# Editing a minibinder against a Gemmatimonadota arginine repressor

The target is the arginine repressor from Gemmatimonadota.

Target sequence: MKIQRHAAILRVVRERRIESQDELREALSEEGFVVTQATLSRDIRELGLAKLADPQGGAYYAHPHRAALRPDLAQVLPALLVSVDGVGPLLVLKTASGSAGAVTEALDQAGWGEIMGTIAGDDTVLVITRSQKLREAIASRIEDLVRK

Starting binder: GPSELERYVRQFLEAKRDYQELFEKYGDSDDPDDRRELRERRRYQRKMSKLVMRAFEKERAQQ

Modelled complex:
Amino acid sequence: MKIQRHAAILRVVRERRIESQDELREALSEEGFVVTQATLSRDIRELGLAKLADPQGGAYYAHPHRAALRPDLAQVLPALLVSVDGVGPLLVLKTASGSAGAVTEALDQAGWGEIMGTIAGDDTVLVITRSQKLREAIASRIEDLVRK
Amino acid sequence: GPSELERYVRQFLEAKRDYQELFEKYGDSDDPDDRRELRERRRYQRKMSKLVMRAFEKERAQQ
């Protein structure tokens, strides 16, 4: 029961965005685990889960070690970036197929203040900036990371 | 006037800001009404992001 419940908690927080313990409790109930709030709080502590800030706003439960192991931008861009282009204040990054999400996560983690937001498709990342000048500066920083 | 893409980008940024402000106030709340409002605002932000991407892809296909 406890081992199976812990495995379910880890799977749920990996696969879903869980913003509160009540949401986690509801998700576990859908999988057949009925737990008290006290039991769930203790499970969260024992599993080392934490509520981590989302760079795009809000927070969610995750294992800190997995969040800390997210690839940084200097590792991700050389491996996954195909091209850099732009339209006005929008930076357009083409990525390997299915990889836009990973590139977006690395950009969000880098915390560059010039970026107002990012949007990922399958192989395309749109990076929103305030101006074409800032977009060009960010593009240059990205190209420098790829060339290293 | 502004293009469809420009309009959706502005709506996305507004939705993102609105969600962030709401989360700062109620992000730790267990009140069901607060949780529902947060989910609705994040869902709306995601809807706007999909519309931006579609509009962008549409403009590229026309060039």
């Amino acid at each position: 029961m406890k081992i199976q419940r812990h495995a379910a908690i880890l799977r749920v927080v990996r696969e879903r965005r869980i913003e509160s313990q009540d949401e986690l409790r509801e998700a576990l109930s859908e999988e057949g685990f009925v737990v008290t709030q006290a039991t769930l709080s203790r499970d969260i502590r024992e599993l080392g889960l934490a509520k981590l800030a989302d760079p795009q706003g809000g927070a969610y439960y995750a294992h800190p070690h997995r969040a800390a192991l997210r690839p940084d931008l200097a590792q991700v861009l050389p491996a996954l970036l195909v091209s850099v282009d732009g339209v006005g204040p929008l930076l357009v990054l083409k990525t390997a197929s299915g990889s836009a999400g990973a590139v977006t996560e690395a950009l969000d983690q880098a915390g560059w203040g010039e970026i107002m937001g990012t949007i990922a498709g399958d192989d395309t990342v749109l990076v929103i900036t305030r101006s074409q000048k800032l977009r060009e500066a960010i593009a240059s920083r990205i190209e420098d990371l790829v060339r290293k | 006037g502004p293009s469809e893409l420009e309009r959706y980008v502005r709506q996305f940024l507004e939705a993102k800001r609105d969600y962030q402000e709401l989360f700062e106030k109620y992000g730790d709340s267990d009140d069901p009404d607060d949780r529902r409002e947060l989910r609705e605002r994040r869902r709306y932000q995601r809807k706007m992001s999909k519309l931006v991407m579609r509009a962008f892809e549409k403009e590229r296909a026309q060039q």

All structures here are computer models, and every effect on binding is predicted from them rather than measured.

## Step 1: p.Ser49Trp and p.Phe56Tyr

It seems that p.Ser49Trp with p.Phe56Tyr, placed in the starting design (our first reference), is strongly unfavorable to predicted binding. In the reference's second helix, Ser49 rests against target Ile119, and Phe56 against target Val92 and Leu126. The variant has no reliable docking. Tryptophan may be too bulky, or tyrosine's hydroxyl may suit those nonpolar neighbors poorly; this pair cannot tell us which.

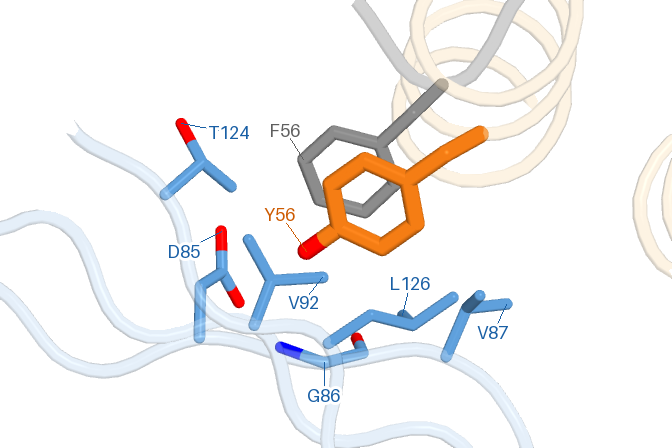
The p.Phe56Tyr edit near target Val92, Thr124 and Leu126, with the old side chain gray, the new one orange and target residues blue. Only one of the repeated predictions is pictured each time, with dashes for its possible hydrogen bonds; some don't hold up in repeat predictions, and the text doesn't count them.

## Step 2: p.Lys16Arg and p.Phe23Tyr

Trying p.Lys16Arg with p.Phe23Tyr, both in the first helix, lowers modelled binding. Binder Lys16 lies against target Gln56, whereas arginine hydrogen-bonds to the backbone of target Met116. Binder Phe23 contacts target Gly58 and Ala59, whereas tyrosine hydrogen-bonds to target Lys51. The new bonds may not repay the lost packing, since polar groups must shed water to form them.

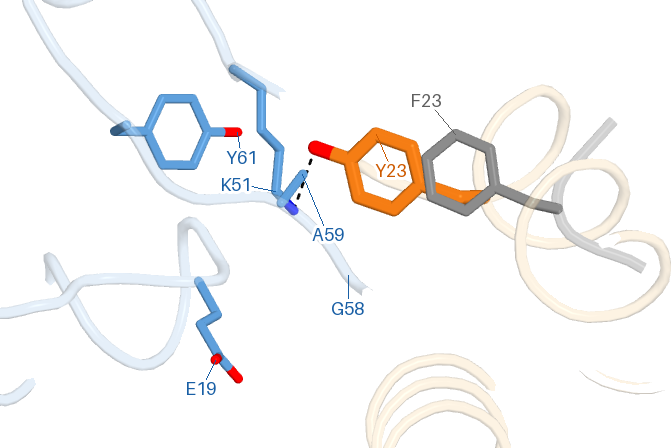
The p.Phe23Tyr edit with target Lys51, Gly58 and Ala59.

## Step 3: p.Phe12Leu and p.Phe23Ser

There is reason to expect that p.Phe12Leu with p.Phe23Ser makes binding much weaker. Binder Phe12 covers target Ile119 and Ile128, and binder Phe23 meets target Gly58 and Ala59. With both rings gone, the model cannot place the binder with confidence. Lost nonpolar surface is a plausible cause, though neither edit can be blamed alone.

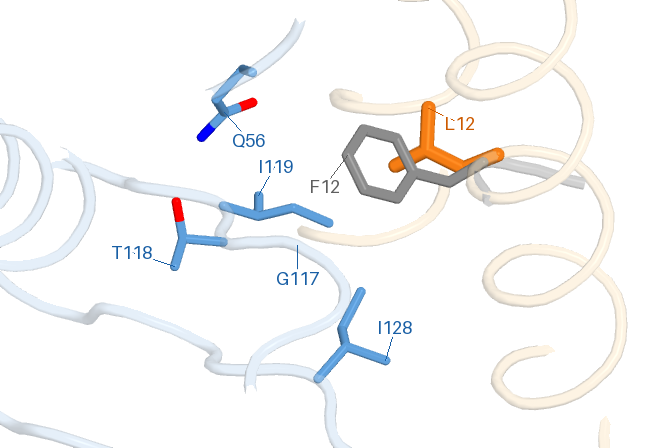
The p.Phe12Leu edit, overlaid on the earlier pose, near target Ile119 and Ile128.

## Step 4: p.Val9Ile

Placed in the reference, p.Val9Ile appears inconsequential for predicted binding. Either side chain reaches from the first helix to target Ile128, and binder Phe56 gains contact with target Leu90. The site seems to accommodate an extra carbon without rewarding it, so Val9 stays.

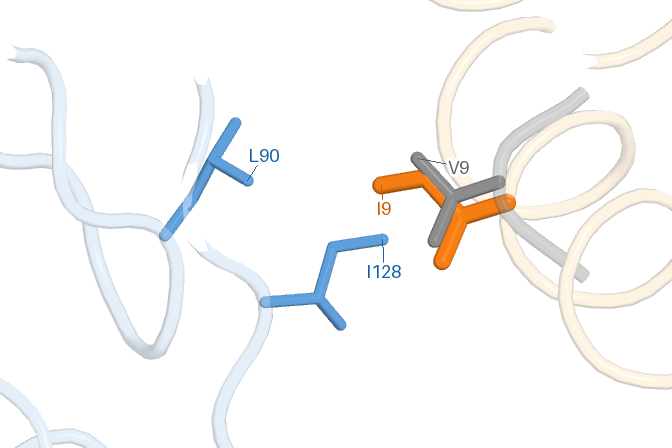
The p.Val9Ile edit beside target Leu90 and Ile128.

## Step 5: p.Asp31Thr and p.Arg42Tyr

With p.Asp31Thr and p.Arg42Tyr, binding rises according to the model, and this variant becomes the reference. Binder position 31, in the loop between the helices, has no lasting target contact either way. Binder Arg42, in the second helix, sits close to the similarly positive target Arg17. Tyrosine removes that pairing, hydrogen-bonds to target Glu15 and lies against target Glu15 and Arg16.

The pose also shifts. Binder Tyr19 trades its hydrogen bond with target Glu19 for one with the Glu15 backbone, binder Phe23 moves from target Gly58 to Arg16, and binder Asp28 forms a salt bridge with target Arg17. Relieved repulsion and new packing could explain the gain, but the edits are not tested separately.

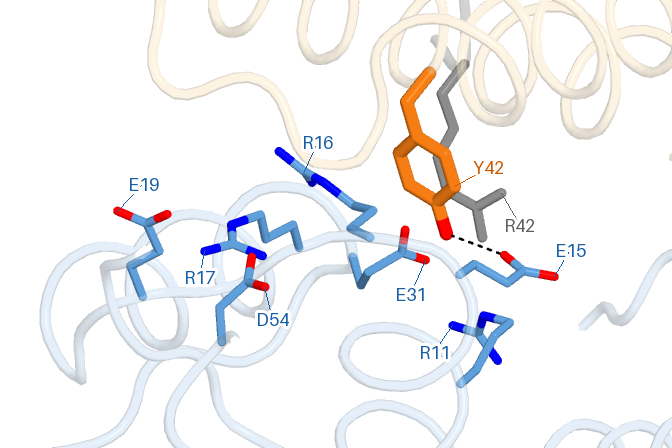
The p.Arg42Tyr edit among target Glu15, Arg16 and Arg17.

## Step 6: p.Arg46Tyr and p.Met53Gln

We can expect p.Arg46Tyr with p.Met53Gln to weaken binding greatly. In the second helix, binder Arg46 forms a salt bridge with target Glu31, despite the nearby positive target Arg11. Binder Met53 nestles among target Ile119, Ala120, Thr124 and Leu126. No trustworthy complex emerges after the edits. Removing the charge pair or putting an amide on a largely nonpolar surface could each be responsible.

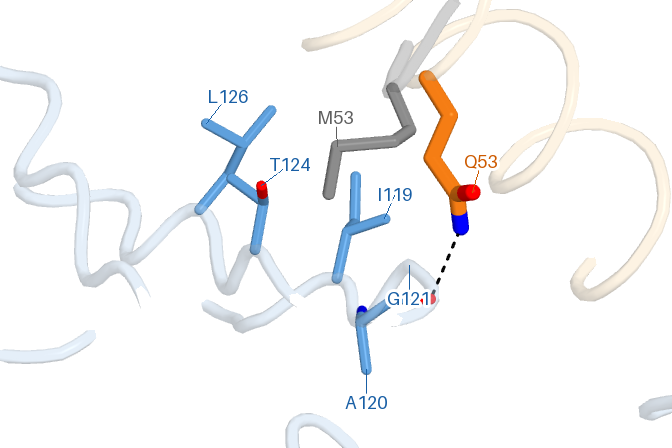
The p.Met53Gln edit with target Ile119, Ala120, Thr124 and Leu126.

## Step 7: p.Leu13Glu and p.Arg35Tyr

Adding p.Leu13Glu and p.Arg35Tyr to the reference seems highly unfavorable to predicted binding. Binder Leu13, in the first helix, touches target Met116 and Ile128, while binder Arg35, in the second, forms salt bridges with target Glu19 and Glu23. The variant's placement is uncertain. Burying a carboxylate is usually costly, and tyrosine cannot replace arginine's charge, so both edits are suspect.

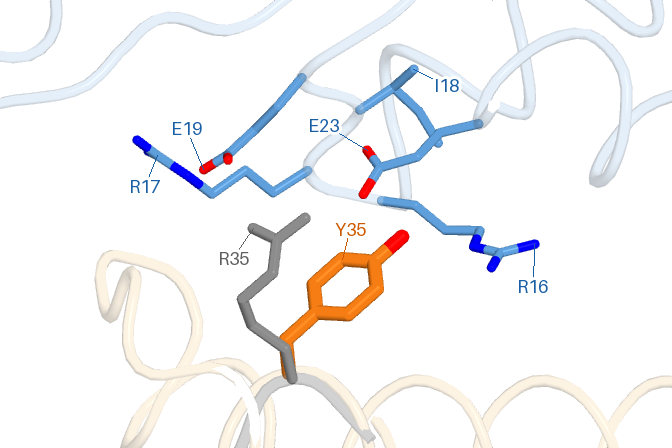
The p.Arg35Tyr edit, overlaid on the earlier pose, near target Glu19 and Glu23.

## Step 8: p.Gly27Met

Trying p.Gly27Met brings a drop in modelled binding. Binder Gly27, in the loop, only grazes target Arg17, and methionine finds no stable partner. Binder Phe23 loses contact with target Arg16, and binder Asp28 loses its bridge to target Arg17. Glycine permits backbone angles that other residues resist, so the loop may need it to position its neighbors.

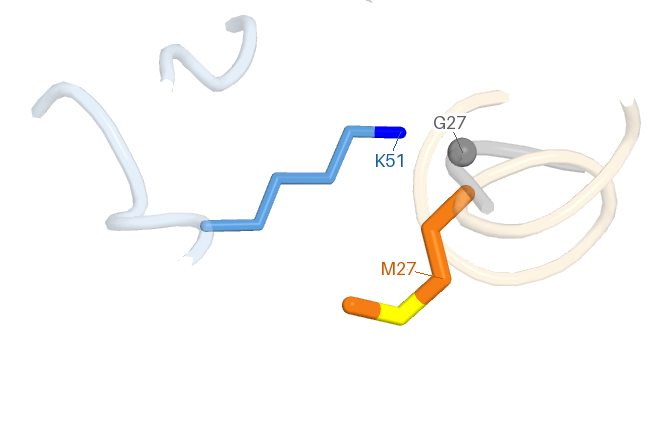
The p.Gly27Met edit near target Lys51, with the old binder overlaid on the new pose.

## Step 9: p.Leu13Gln

There is reason to expect much weaker binding from p.Leu13Gln. The binder's leucine packs against target Met116 and Ile128; with glutamine, no convincing pose is found. This edit stands alone and adds no charge, suggesting that polarity itself suits this patch badly. That would also fit the glutamate in step 7.

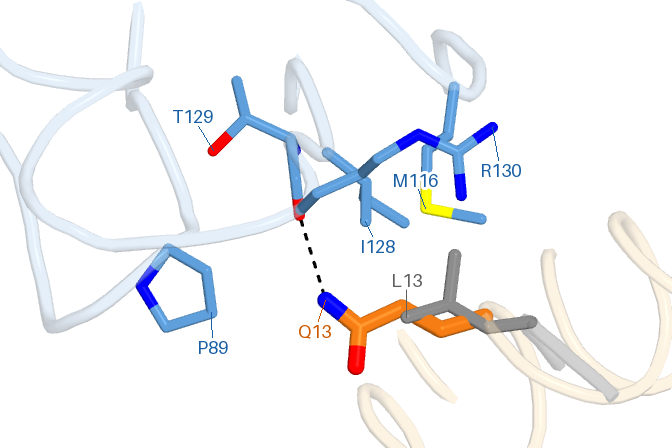
The p.Leu13Gln edit beside target Met116 and Ile128.

## Step 10: p.Ser49Gly and p.Val52Ala

It seems that p.Ser49Gly with p.Val52Ala favors predicted binding, and the variant becomes the reference. Both second-helix residues originally press on target Ile119, whereas their smaller replacements only brush it. No new contact explains the gain. Perhaps trimming relieves crowding, which would agree with the tryptophan result in step 1, but neither edit can take sole credit.

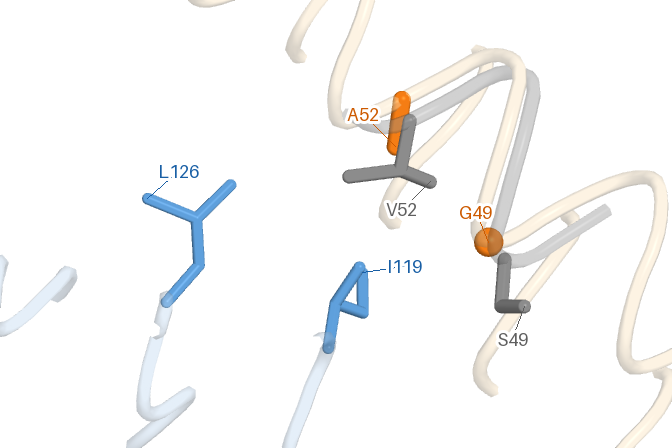
The p.Ser49Gly and p.Val52Ala edits near target Ile119 and Leu126.

## Step 11: p.Asp28Lys

With p.Asp28Lys, modelled binding rises, and the edit joins the reference. In the binder's loop, Asp28 bridges to target Arg17 but also lies near the negative target Asp54. Lysine gives up the first interaction and turns the second into a salt bridge. Binder Arg46 also gains packing against target Arg11. The likely advantage is attraction without the accompanying repulsion.

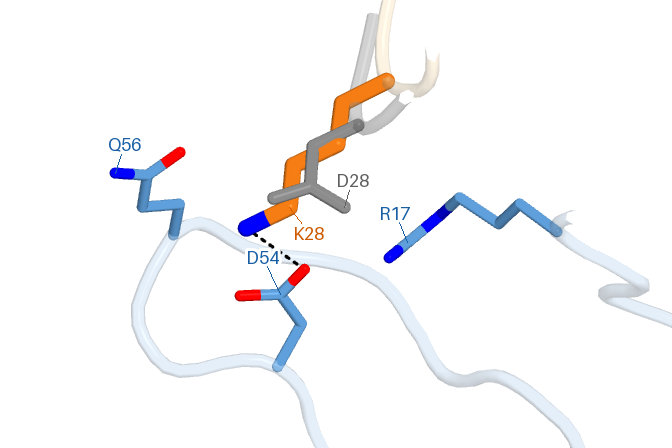
The p.Asp28Lys edit with target Arg17 and Asp54.

## Step 12: p.Arg35Glu and p.Glu57His

We can expect p.Arg35Glu with p.Glu57His to make binding weaker. Binder position 35 exchanges its salt bridge with target Glu23 for one with target Lys51. Binder His57, late in the second helix, touches target Thr124, where glutamate has no steady partner. The pose shifts, separating binder Tyr19 from the target's Glu15 backbone and binder Phe23 from target Arg16. The new contacts apparently do not compensate.

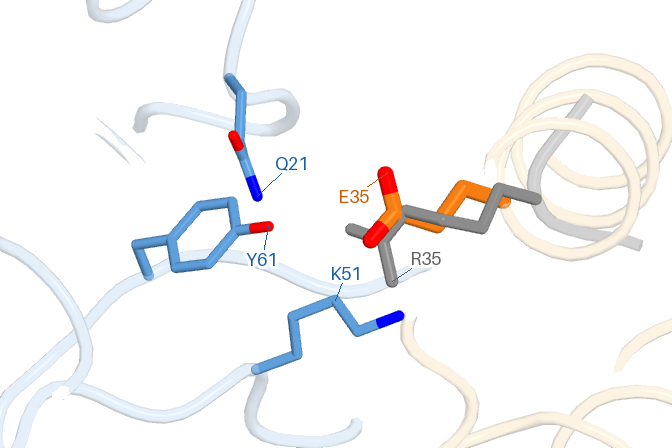
The p.Arg35Glu edit near target Lys51, with the old binder overlaid on the new pose.

## Step 13: p.Arg10Glu and p.Glu37Gln

In the reference, p.Arg10Glu with p.Glu37Gln seems to matter little for predicted binding. These binder positions, one in each helix, make no persistent target contact before or after, which probably explains why their charges can change. Neither edit is kept.

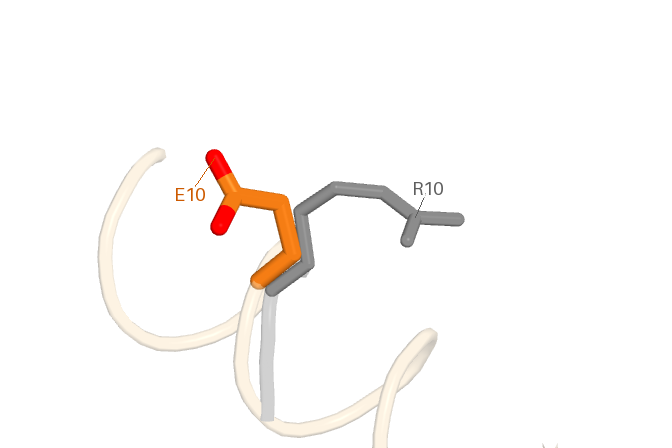
The p.Arg10Glu edit, with no target residue close enough to draw.

## Step 14: p.Asp30Gln

On trying p.Asp30Gln, modelled binding holds steady. Binder Asp30, in the loop, lies near the similarly negative target Glu19, and glutamine replaces that pairing with a hydrogen bond. This looks helpful, but water may screen the charges and compete for the bond. The reference keeps Asp30.

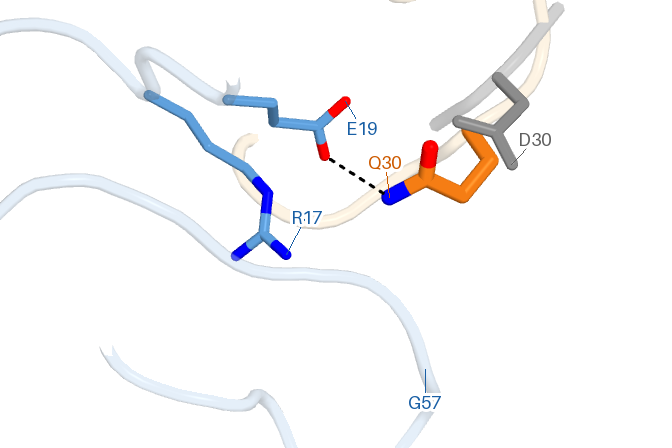
The p.Asp30Gln edit near target Arg17 and Glu19.

## Step 15: p.Phe12Arg

There is reason to expect that p.Phe12Arg weakens binding. Arginine retains contact with target Ile119 and hydrogen-bonds to the backbone of target Thr118, but loses the ring's contact with target Ile128. Binder Lys16 leaves target Gly117 and forms a salt bridge with target Glu15. These polar gains seem a poor substitute for an aromatic ring covering the isoleucines.

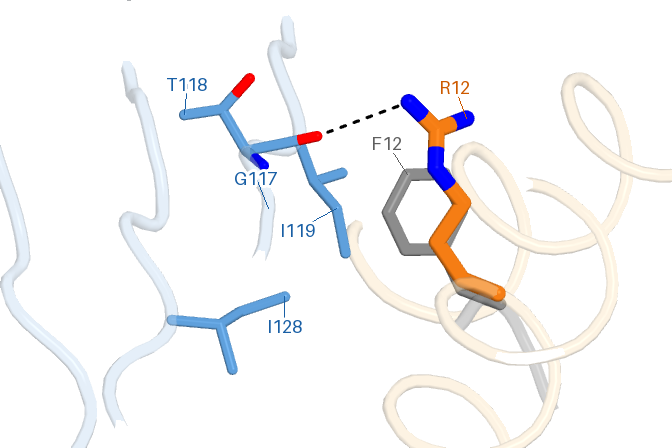
The p.Phe12Arg edit with target Thr118, Ile119 and Ile128.

## Step 16: p.Tyr42Trp and p.Met53Trp

It seems that p.Tyr42Trp with p.Met53Trp is very unfavorable to predicted binding. Binder Trp42 keeps the hydrogen bond to target Glu15 and packs against target Val12, Arg16 and Glu31. Binder Trp53 retains most of methionine's neighbors but loses target Leu126, and binder Arg60 loses its salt bridge with target Asp85. The bulky rings may keep the second helix from seating properly, though their separate effects are unknown.

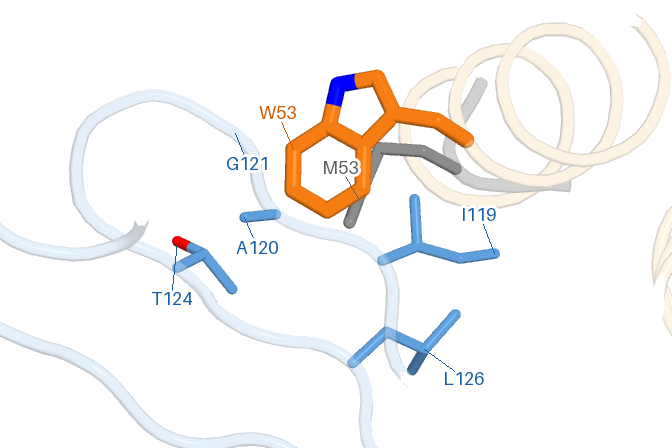
The p.Met53Trp edit among target Ile119, Ala120, Gly121, Thr124 and Leu126.

## Step 17: p.Glu57His

Tried alone, p.Glu57His leaves modelled binding about level and is not kept. The binder's histidine again reaches target Thr124, which glutamate does not steadily touch, while binder Arg46 loses its packing on target Arg11. This result points to p.Arg35Glu as the likely cause of the decline in step 12.

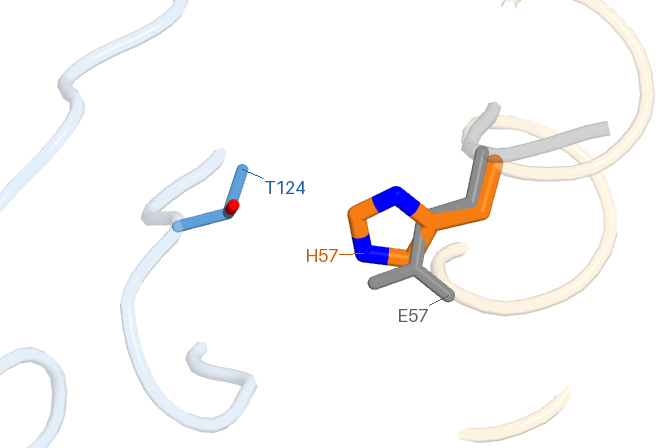
The p.Glu57His edit beside target Thr124.

## Step 18: p.Phe23Trp

We can expect weaker binding from p.Phe23Trp. Binder Phe23 lies against target Arg16 and Arg17; tryptophan keeps both and adds target Glu15. Binder Arg46 loses its packing on target Arg11, but that also happens without penalty in step 17. The contacts therefore leave this decline unexplained.

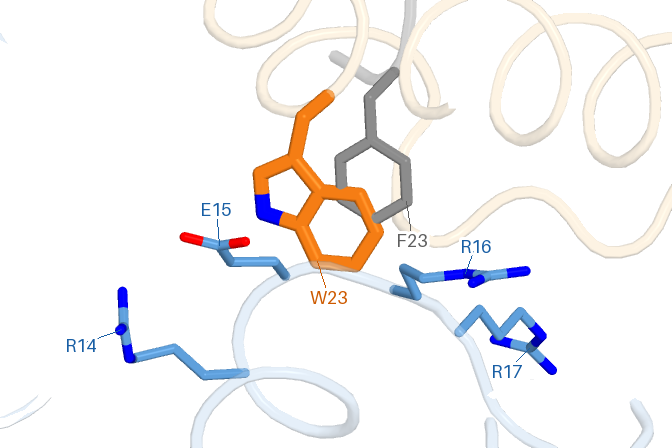
The p.Phe23Trp edit with target Glu15, Arg16 and Arg17.

## Step 19: p.Gly27Ser

Placed in the reference, p.Gly27Ser appears unfavorable to predicted binding. Serine lacks even glycine's glancing contact with target Arg17. Binder Phe12 and Tyr19 gain packing on target Thr118 and Glu15, respectively, but binder Arg35 loses its bridge to target Glu23. Since small serine and larger methionine both fare worse, the loop probably depends on glycine's backbone freedom.

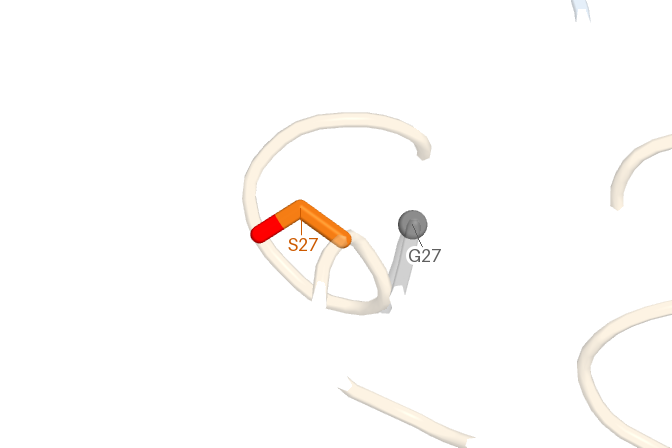
The p.Gly27Ser edit, with the old binder overlaid on the new pose and no target residue close enough to draw.

## What this target wants from a binder

The best design is the reference from step 11, carrying p.Asp28Lys, p.Asp31Thr, p.Arg42Tyr, p.Ser49Gly and p.Val52Ala. Its interface is modelled with confidence, and it is predicted to bind far better than the starting design.

Final binder: GPSELERYVRQFLEAKRDYQELFEKYGKSDTPDDRRELRERYRYQRKMGKLAMRAFEKERAQQ

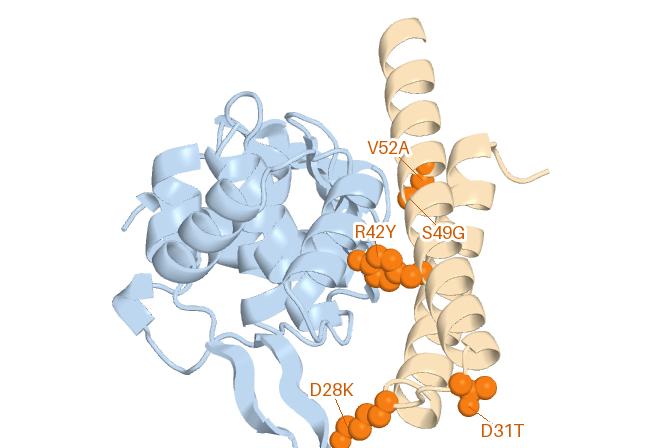
The final complex, with the target pale blue, the binder pale orange and side chains that differ from the start as orange spheres.

The predictions favor nonpolar side chains over the target's strands: binder Val9, Phe12 and Leu13 across target Met116, Ile119 and Ile128, and binder Met53 and Phe56 around target Leu126. The clearest evidence is for Phe12 and Leu13, each edited alone. Small residues at binder positions 49 and 52 are favored as a pair beside target Ile119.

Around target Glu15, Arg16 and Arg17, the favored design uses the aromatic rings of binder Tyr19, Phe23 and Tyr42. Its positive side chains meet target acids: Lys28 with Asp54, Arg35 with Glu23, Arg43 with Glu30, Arg46 with Glu31, and Arg60 with Asp85. Edits support the first two pairings most directly.

The predictions argue against polar replacements at binder positions 12 and 13, replacing binder Gly27, and reversing the charge of binder Arg35. Every variant that introduces tryptophan also fares worse. An added hydrogen bond or contact does not by itself improve predicted binding, so weigh it against whatever the edit displaces.